The surface this nanobody covers on archaeal ribonuclease P protein component 2 is mostly helical. Small polar side chains and acidic residues lie around a tryptophan and a leucine, and a neighbouring loop adds a second tryptophan. All structures and outcomes here are computed predictions, and none has been tested in an experiment.

Target sequence: MKKMKPMLPSLKAKKRYIAFEVISDKPIGRFSAVQSAIWDSCLALMGEAGAAKAAVWLLADKWNEEKQKGIIRTGNKSLDDVKASLALVKKINSQDVIVRSIGVSGMLGKAYRNYVQ

Starting nanobody: QVQLQESGGGLVMTGGSLRLSCAVSGRTSSVYFMAWFRQAPGKEREFVSGMNLLAGSTYSADSVKDRFTISRDKTKNTVYLQMNSLKPEDTAVYYCAALRYPPFDPNVSAKSVDYWGQGTQVTVSS

Backbone model:
């Protein structure tokens, strides 16, 4: 496959930080499992092109394993689609889960302090 | 489910070059990002270079970005790391990594990695 130039949103495009939580009987231990489940849901809802345009970025260093909460960065125009993608996640590691947005901010620090910490 | 087989490590003189290969097999349709990490003695595993398989974009750590190039042969399902102008500080075990998620952060976290290779030693001598 030919190498494609990175297709980032405009540098002027606003970014939004979605704080989310995973609700389940047993905590999900591996961040990569949360990461892949959310990504798969984004693909199912938006397709590869739509998910790439959304620039969905799960912030590994902001994952709170104890509280089962994390942060997603996305373009502001994709915010509703990403929130919907969270709601469509049904299972992680064969365990039934609920994934939902618990807050949104334009500032990473605010989202983290108010919703994840 | 996904197997990563590394090759190409070895001993090389300062200023020399090596090309690492990572053969990817198994259920590869869910792999969206391939990366190289390295671990020097007494240090944590650090990101070296990666490739978003959907967009084709590549990322490299600042310490290597003028010297190391990641590439892919899709027909062989193989990812390469071309390492030029090698320095003693590049001495490390190099790991191939696969992610079921395409990060856009040029500094990829080891926490995001789903599958690791076994590692291949690169030693740069003066």
């Amino acid at each position: 496959m030919k190498k494609m130039k990175p297709m980032l949103p405009s540098l002027k495009a606003k970014k939004r930080y979605i704080a989310f939580e995973v609700i389940s009987d047993k905590p999900i231990g591996r961040f990569s499992a949360v990461q892949s489940a959310i990504w798969d849901s984004c693909l199912a809802l938006m397709g590869e092109a739509g998910a790439a345009k959304a620039a969905v970025w799960l912030l590994a260093d902001k994952w709170n394993e104890e509280k089962q909460k994390g942060i997603i960065r996305t373009g502001n125009k994709s915010l509703d689609d990403v929130k919907a993608s969270l709601a469509l996640v049904k299972k992680i590691n064969s365990q039934d889960v609920i994934v939902r947005s618990i807050g949104v901010s334009g500032m990473l620090g605010k989202a983290y302090r108010n919703y994840v910490q | 489910q996904v197997q990563l087989q590394e090759s190409g490590g070895g001993l090389v003189m300062t200023g020399g070059s090596l090309r690492l290969s990572c053969a990817v097999s198994g259920r590869t349709s869910s792999v969206y990002f391939m990366a190289w990490f390295r671990q020097a003695p007494g240090k944590e595993r650090e990101f070296v270079s990666g490739m978003n398989l959907l967009a084709g974009s590549t990322y490299s750590a600042d310490s290597v970005k003028d010297r190391f190039t990641i590439s892919r042969d899709k027909t062989k399902n193989t990812v390469y790391l071309q390492m030029n102008s090698l320095k003693p500080e590049d001495t490390a075990v190099y790991y191939c990594a696969a992610l079921r998620y395409p990060p856009f952060d040029p500094n990829v976290s080891a926490k995001s990695v789903d599958y690791w290779g076994q590692g291949t030693q690169v030693t740069v001598s003066s």

Residues are numbered sequentially along each chain, not by an antibody scheme. At the start, most contacts came from CDR3, the nanobody's third binding loop.

## Round 1: L54F and S109Y

The L54F and S109Y variant was predicted to bind far less strongly than the starting design. Binder L54, in CDR2, had grazed target W39 and E48, while S109, in CDR3, had grazed target A60. The variant could not be placed reliably on the target. Aromatic rings may have been too bulky here, but neither substitution could be singled out.

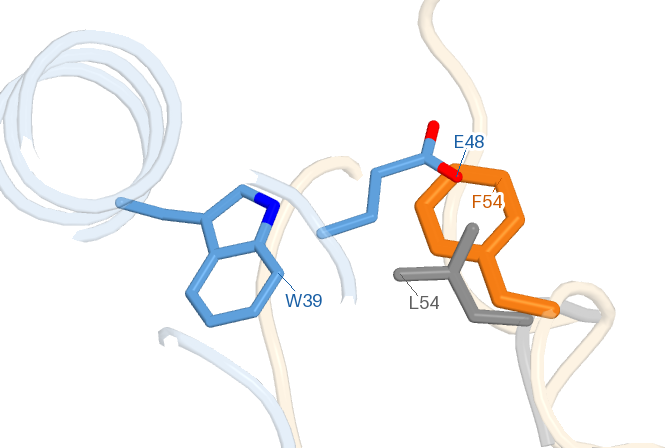
L54F near target W39 and E48, overlaid on the earlier pose, with the old side chain gray, the new one orange and target residues blue. Throughout, dashed lines are the polar contacts of just the one model drawn; some don't hold up in repeat predictions, and the text doesn't count them.

## Round 2: Y101F and D105I

After Y101F and D105I, both in CDR3, the nanobody was expected to bind much more loosely. Y101 had rested against target Q35, W39, W57 and L58 and hydrogen-bonded to the backbone of V56 and L58. Binder D105 had leaned on target W57. Both substitutions removed polar groups, and no dependable binding arrangement emerged.

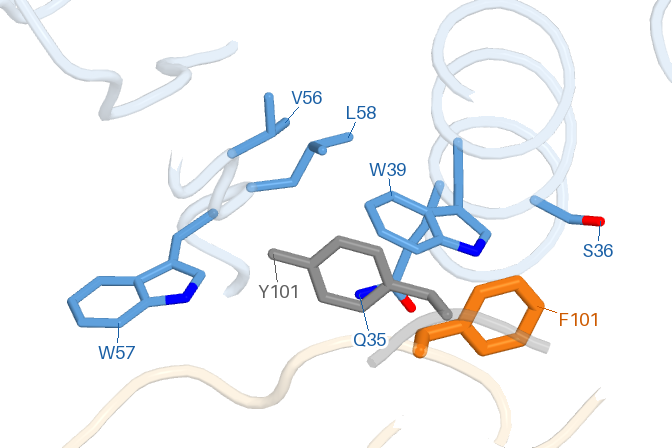
Y101F among target Q35, W39, V56, W57 and L58.

## Round 3: S112E

S112E was predicted to make a far poorer binder. This CDR3 serine had hydrogen-bonded to target Q35 through both backbone and side chain. Glutamate is longer and charged, so it probably could not reproduce that close fit, although the variant's placement was too uncertain to tell.

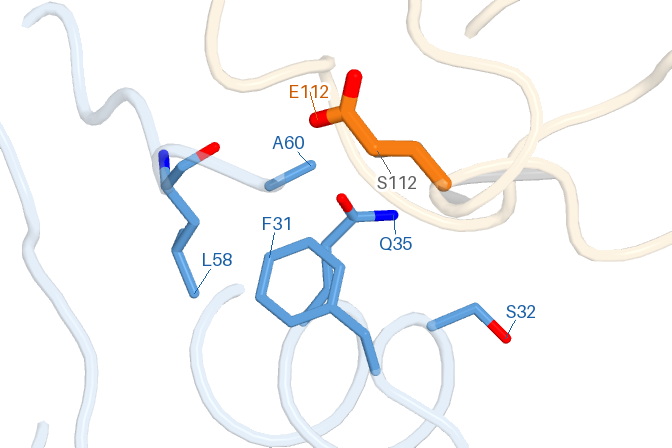
S112E overlaid on the earlier pose, near target F31, S32 and Q35.

## Round 4: F104I

Predicted binding improved with F104I, which was carried forward. At this CDR3 position, phenylalanine had contacted target A55, whereas isoleucine reached both A55 and W57. A smaller, branched side chain seemed to sit better against the target loop.

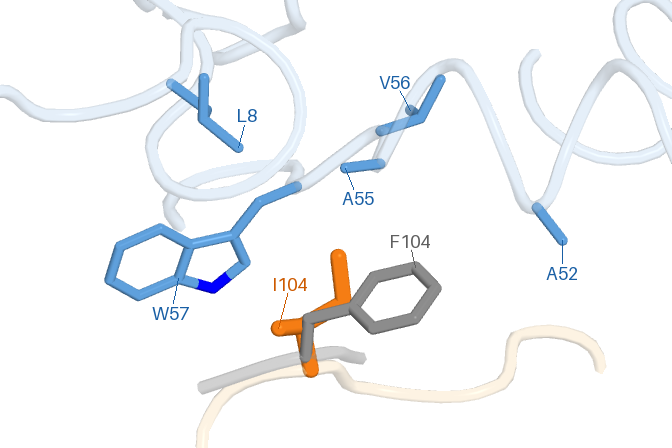
F104I beside target A55, V56 and W57.

## Round 5: V108L and S112L

With V108L and S112L, modelled binding was much weaker than for the best design so far. Binder V108 had made no lasting target contact, while S112 had hydrogen-bonded to target Q35. The variant found no convincing position. Losing the serine hydroxyl is a plausible cause, consistent with round 3, though V108L may have contributed.

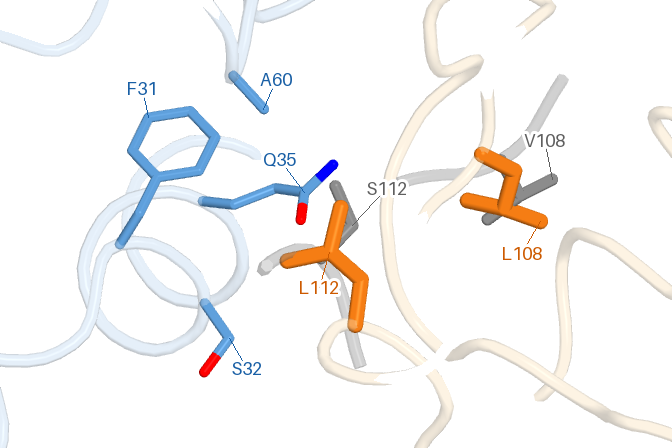
S112L and V108L with target F31, S32, Q35 and A60.

## Round 6: S57G and I104L

After S57G and I104L, the nanobody was predicted to bind tighter, and both substitutions were kept. Binder position 57, in CDR2, had no persistent target contact before or after. L104 lay against target A55 and W57, as isoleucine had. The contacts did not explain the gain, which could reflect leucine's shape, glycine's flexibility or both.

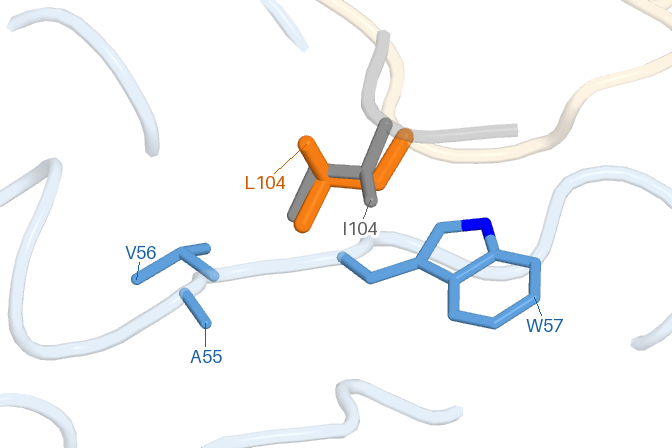
I104L beside target A55, V56 and W57.

## Round 7: R100Y and Y101K

Against the best design so far, R100Y with Y101K was predicted to give a much poorer binder. Binder R100 had contacted and hydrogen-bonded to target S36 and formed a salt bridge with D40. Y101 had nestled against target Q35, W39 and L58. Tyrosine cannot supply arginine's charge, nor lysine a flat ring, and either loss might explain why no reliable complex appeared.

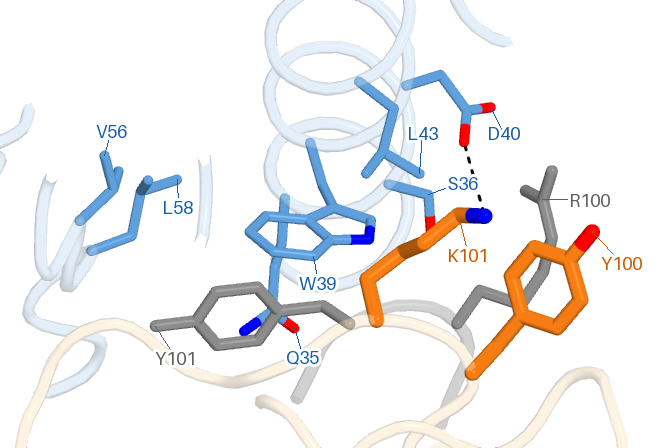
R100Y and Y101K with target Q35, S36, W39, D40 and L58.

## Round 8: Y101F

Computed binding worsened sharply with Y101F alone. The binder's tyrosine had combined ring packing with a hydrogen bond to the backbone of target L58. Phenylalanine lacks only the hydroxyl, yet the nanobody no longer settled into a clear position. That suggests the hydroxyl anchored CDR3 to the target loop.

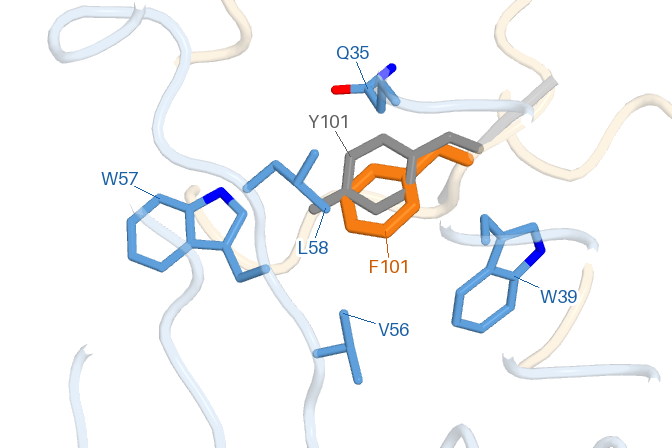
Y101F with target Q35, W39, V56, W57 and L58.

## Round 9: Y101W and D105S

The variant carrying Y101W and D105S was predicted to bind far less strongly than the best design so far. Tryptophan is aromatic, but it is larger and lacks the hydroxyl suited to the backbone of target L58. Serine offers less to rest on target W57 than D105 did. Both changes were suspects, and the new contacts could not be established.

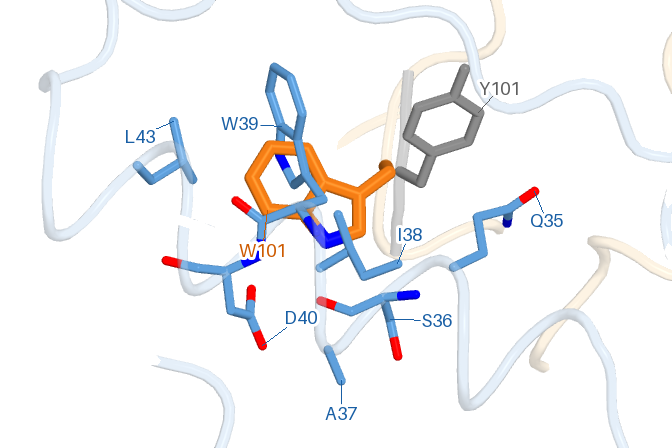
Y101W overlaid on the earlier pose, near target Q35, S36, W39 and L43.

## Round 10: Y32M and V113L

After Y32M and V113L, much looser binding was expected. Binder Y32, in CDR1, had covered target W39 and L43, and the backbone of V113 had hydrogen-bonded to target S32. Flexible methionine may have replaced the ring poorly, or leucine may have shifted the backbone. Without a trustworthy structure, the cause stayed open.

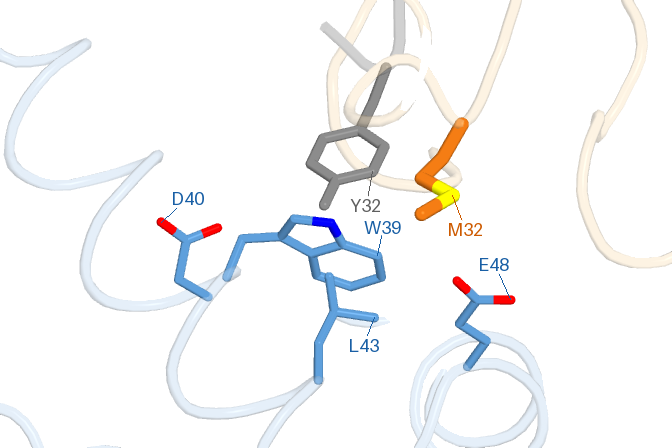
Y32M near target W39, D40, L43 and E48.

## Round 11: P102G and S109A

P102G with S109A was predicted to leave a far poorer binder. Binder P102 had pressed against target W39, while S109 had only brushed target A60. Glycine gives up both proline's packing surface and its rigidity, which might explain the variant's uncertain placement, although P102G was never tried alone.

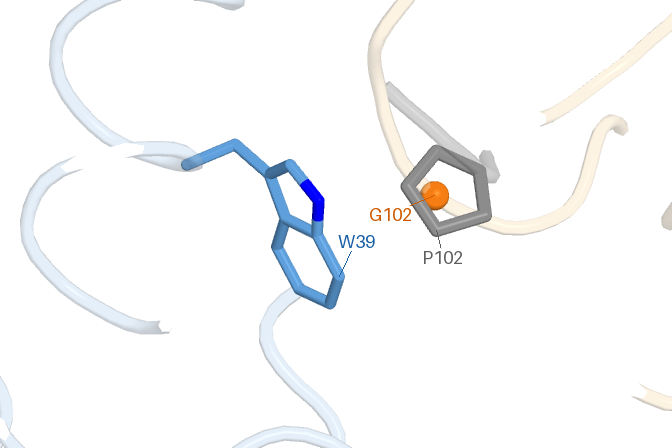
P102G overlaid on the earlier pose, beside target W39.

## Round 12: D114E

Modelled binding worsened with D114E. This CDR3 aspartate had hydrogen-bonded to target S32, and glutamate kept that bond while adding a salt bridge to target R30. The contacts alone did not explain the decline. Perhaps ordering a longer side chain cost more than the charge pair returned.

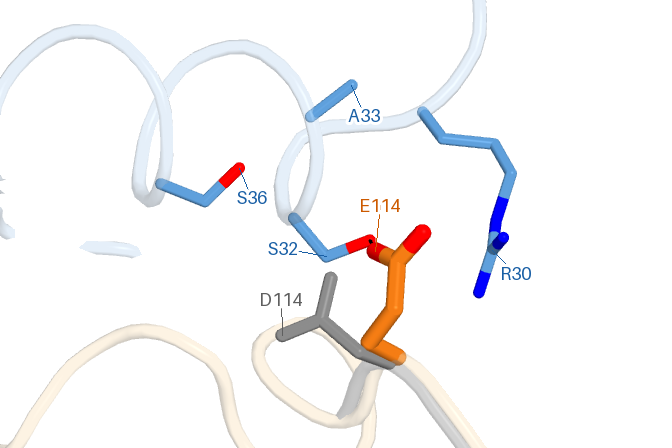
D114E with target R30, S32, A33 and S36.

## Round 13: L54H

The L54H variant was predicted to bind much less strongly than the best design so far. By now, binder L54 lay against target W39 and E48, whereas histidine only skimmed E48. Elsewhere, hydrogen bonds formed from binder Y32 to target E48 and from D114 to target S36, while R100 lost its bond to S36. The new bonds apparently did not make up for that loss and the reduced packing.

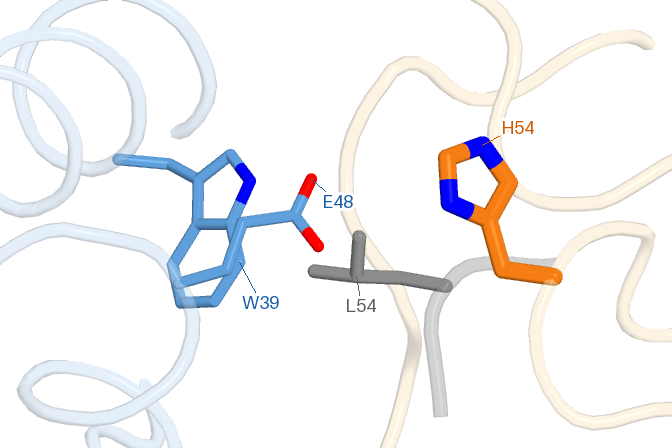
L54H beside target W39 and E48.

## Round 14: Y101F and S109F

After Y101F and S109F, the nanobody was expected to bind far more loosely. Binder position 101 again lost the hydroxyl that reached the backbone of target L58, and position 109 gained a ring where serine had lightly touched target A60. No clear arrangement emerged, and round 8 suggested that Y101F was enough to account for this.

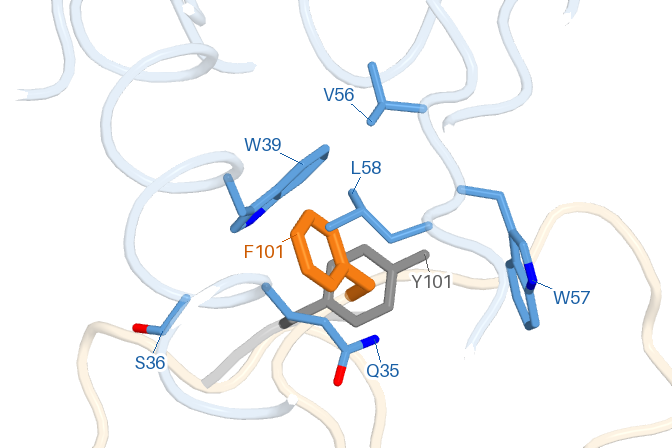
Y101F surrounded by target Q35, S36, W39, V56, W57 and L58.

## Round 15: Y32F and D114N

Y32F with D114N was predicted to give a better binder, and both were carried forward. Binder F32 covered target W39 and L43 as tyrosine had, so that packing did not need the hydroxyl. N114 hydrogen-bonded to the backbone of target S32, where aspartate had bonded to the side chain. Either substitution, or both, could have produced the gain.

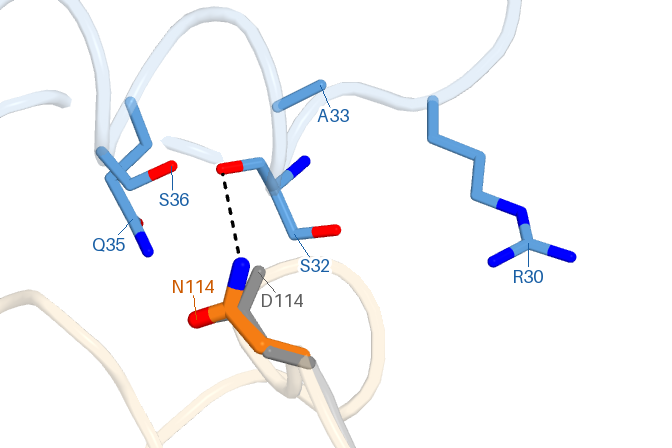
D114N with target R30, S32, Q35 and S36.

## Round 16: Y101F and N114D

Predicted binding worsened greatly with Y101F and N114D. Binder Y101 had hydrogen-bonded to the backbone of target V56 and L58, and N114 to that of target S32. The variant could not be positioned with confidence. Since earlier designs had tolerated D114, the missing hydroxyl was the likelier cause.

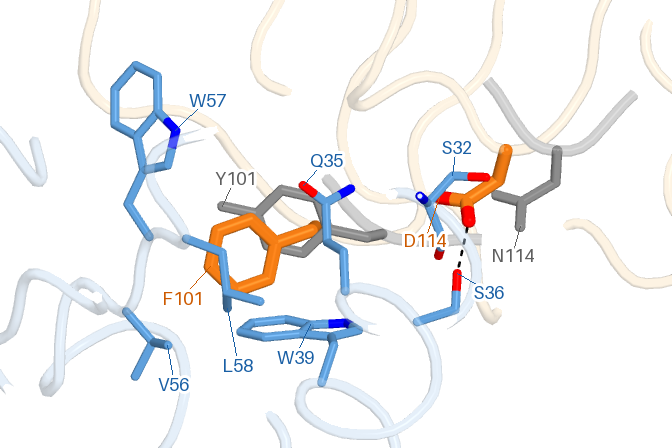
Y101F and N114D with target S32, Q35, W39, V56 and L58.

## What the predictions favor

The best design overall came from round 15. It carried Y32F, S57G, F104L and D114N relative to the start, had a confidently modelled interface, and was predicted to bind far better than the original nanobody.

Final sequence: QVQLQESGGGLVMTGGSLRLSCAVSGRTSSVFFMAWFRQAPGKEREFVSGMNLLAGGTYSADSVKDRFTISRDKTKNTVYLQMNSLKPEDTAVYYCAALRYPPLDPNVSAKSVNYWGQGTQVTVSS

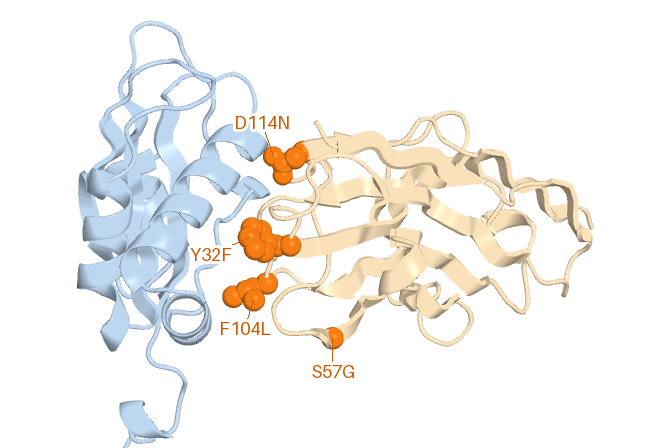
The final complex, with the target pale blue, the binder pale orange and side chains that differ from the start as orange spheres.

Above all, the predictions favor tyrosine at binder position 101, with its ring against target Q35, W39 and L58 and its hydroxyl reaching the loop backbone. Around it they favor nonpolar packing: an aromatic ring at 32 on target W39 and L43, proline at 102 on W39, and leucine at 54 beside E48. At 104, against target A55 and W57, they favor an aliphatic side chain such as leucine or isoleucine.

Along the polar part of the helix, the favored design has arginine at 100 for target S36 and D40, a small serine at 112 for Q35, and asparagine at 114 for S32. The binder's backbone at 111 and 113 also holds target S32. Support for the choices at 32, 100 and 102, and for asparagine at 114, is less direct because it rests on paired substitutions.

The predictions argue against replacing binder Y101, even with phenylalanine, enlarging S112, or putting histidine at 54 or glutamate at 114. On this surface, an extra hydrogen bond or salt bridge was no guarantee of better predicted binding.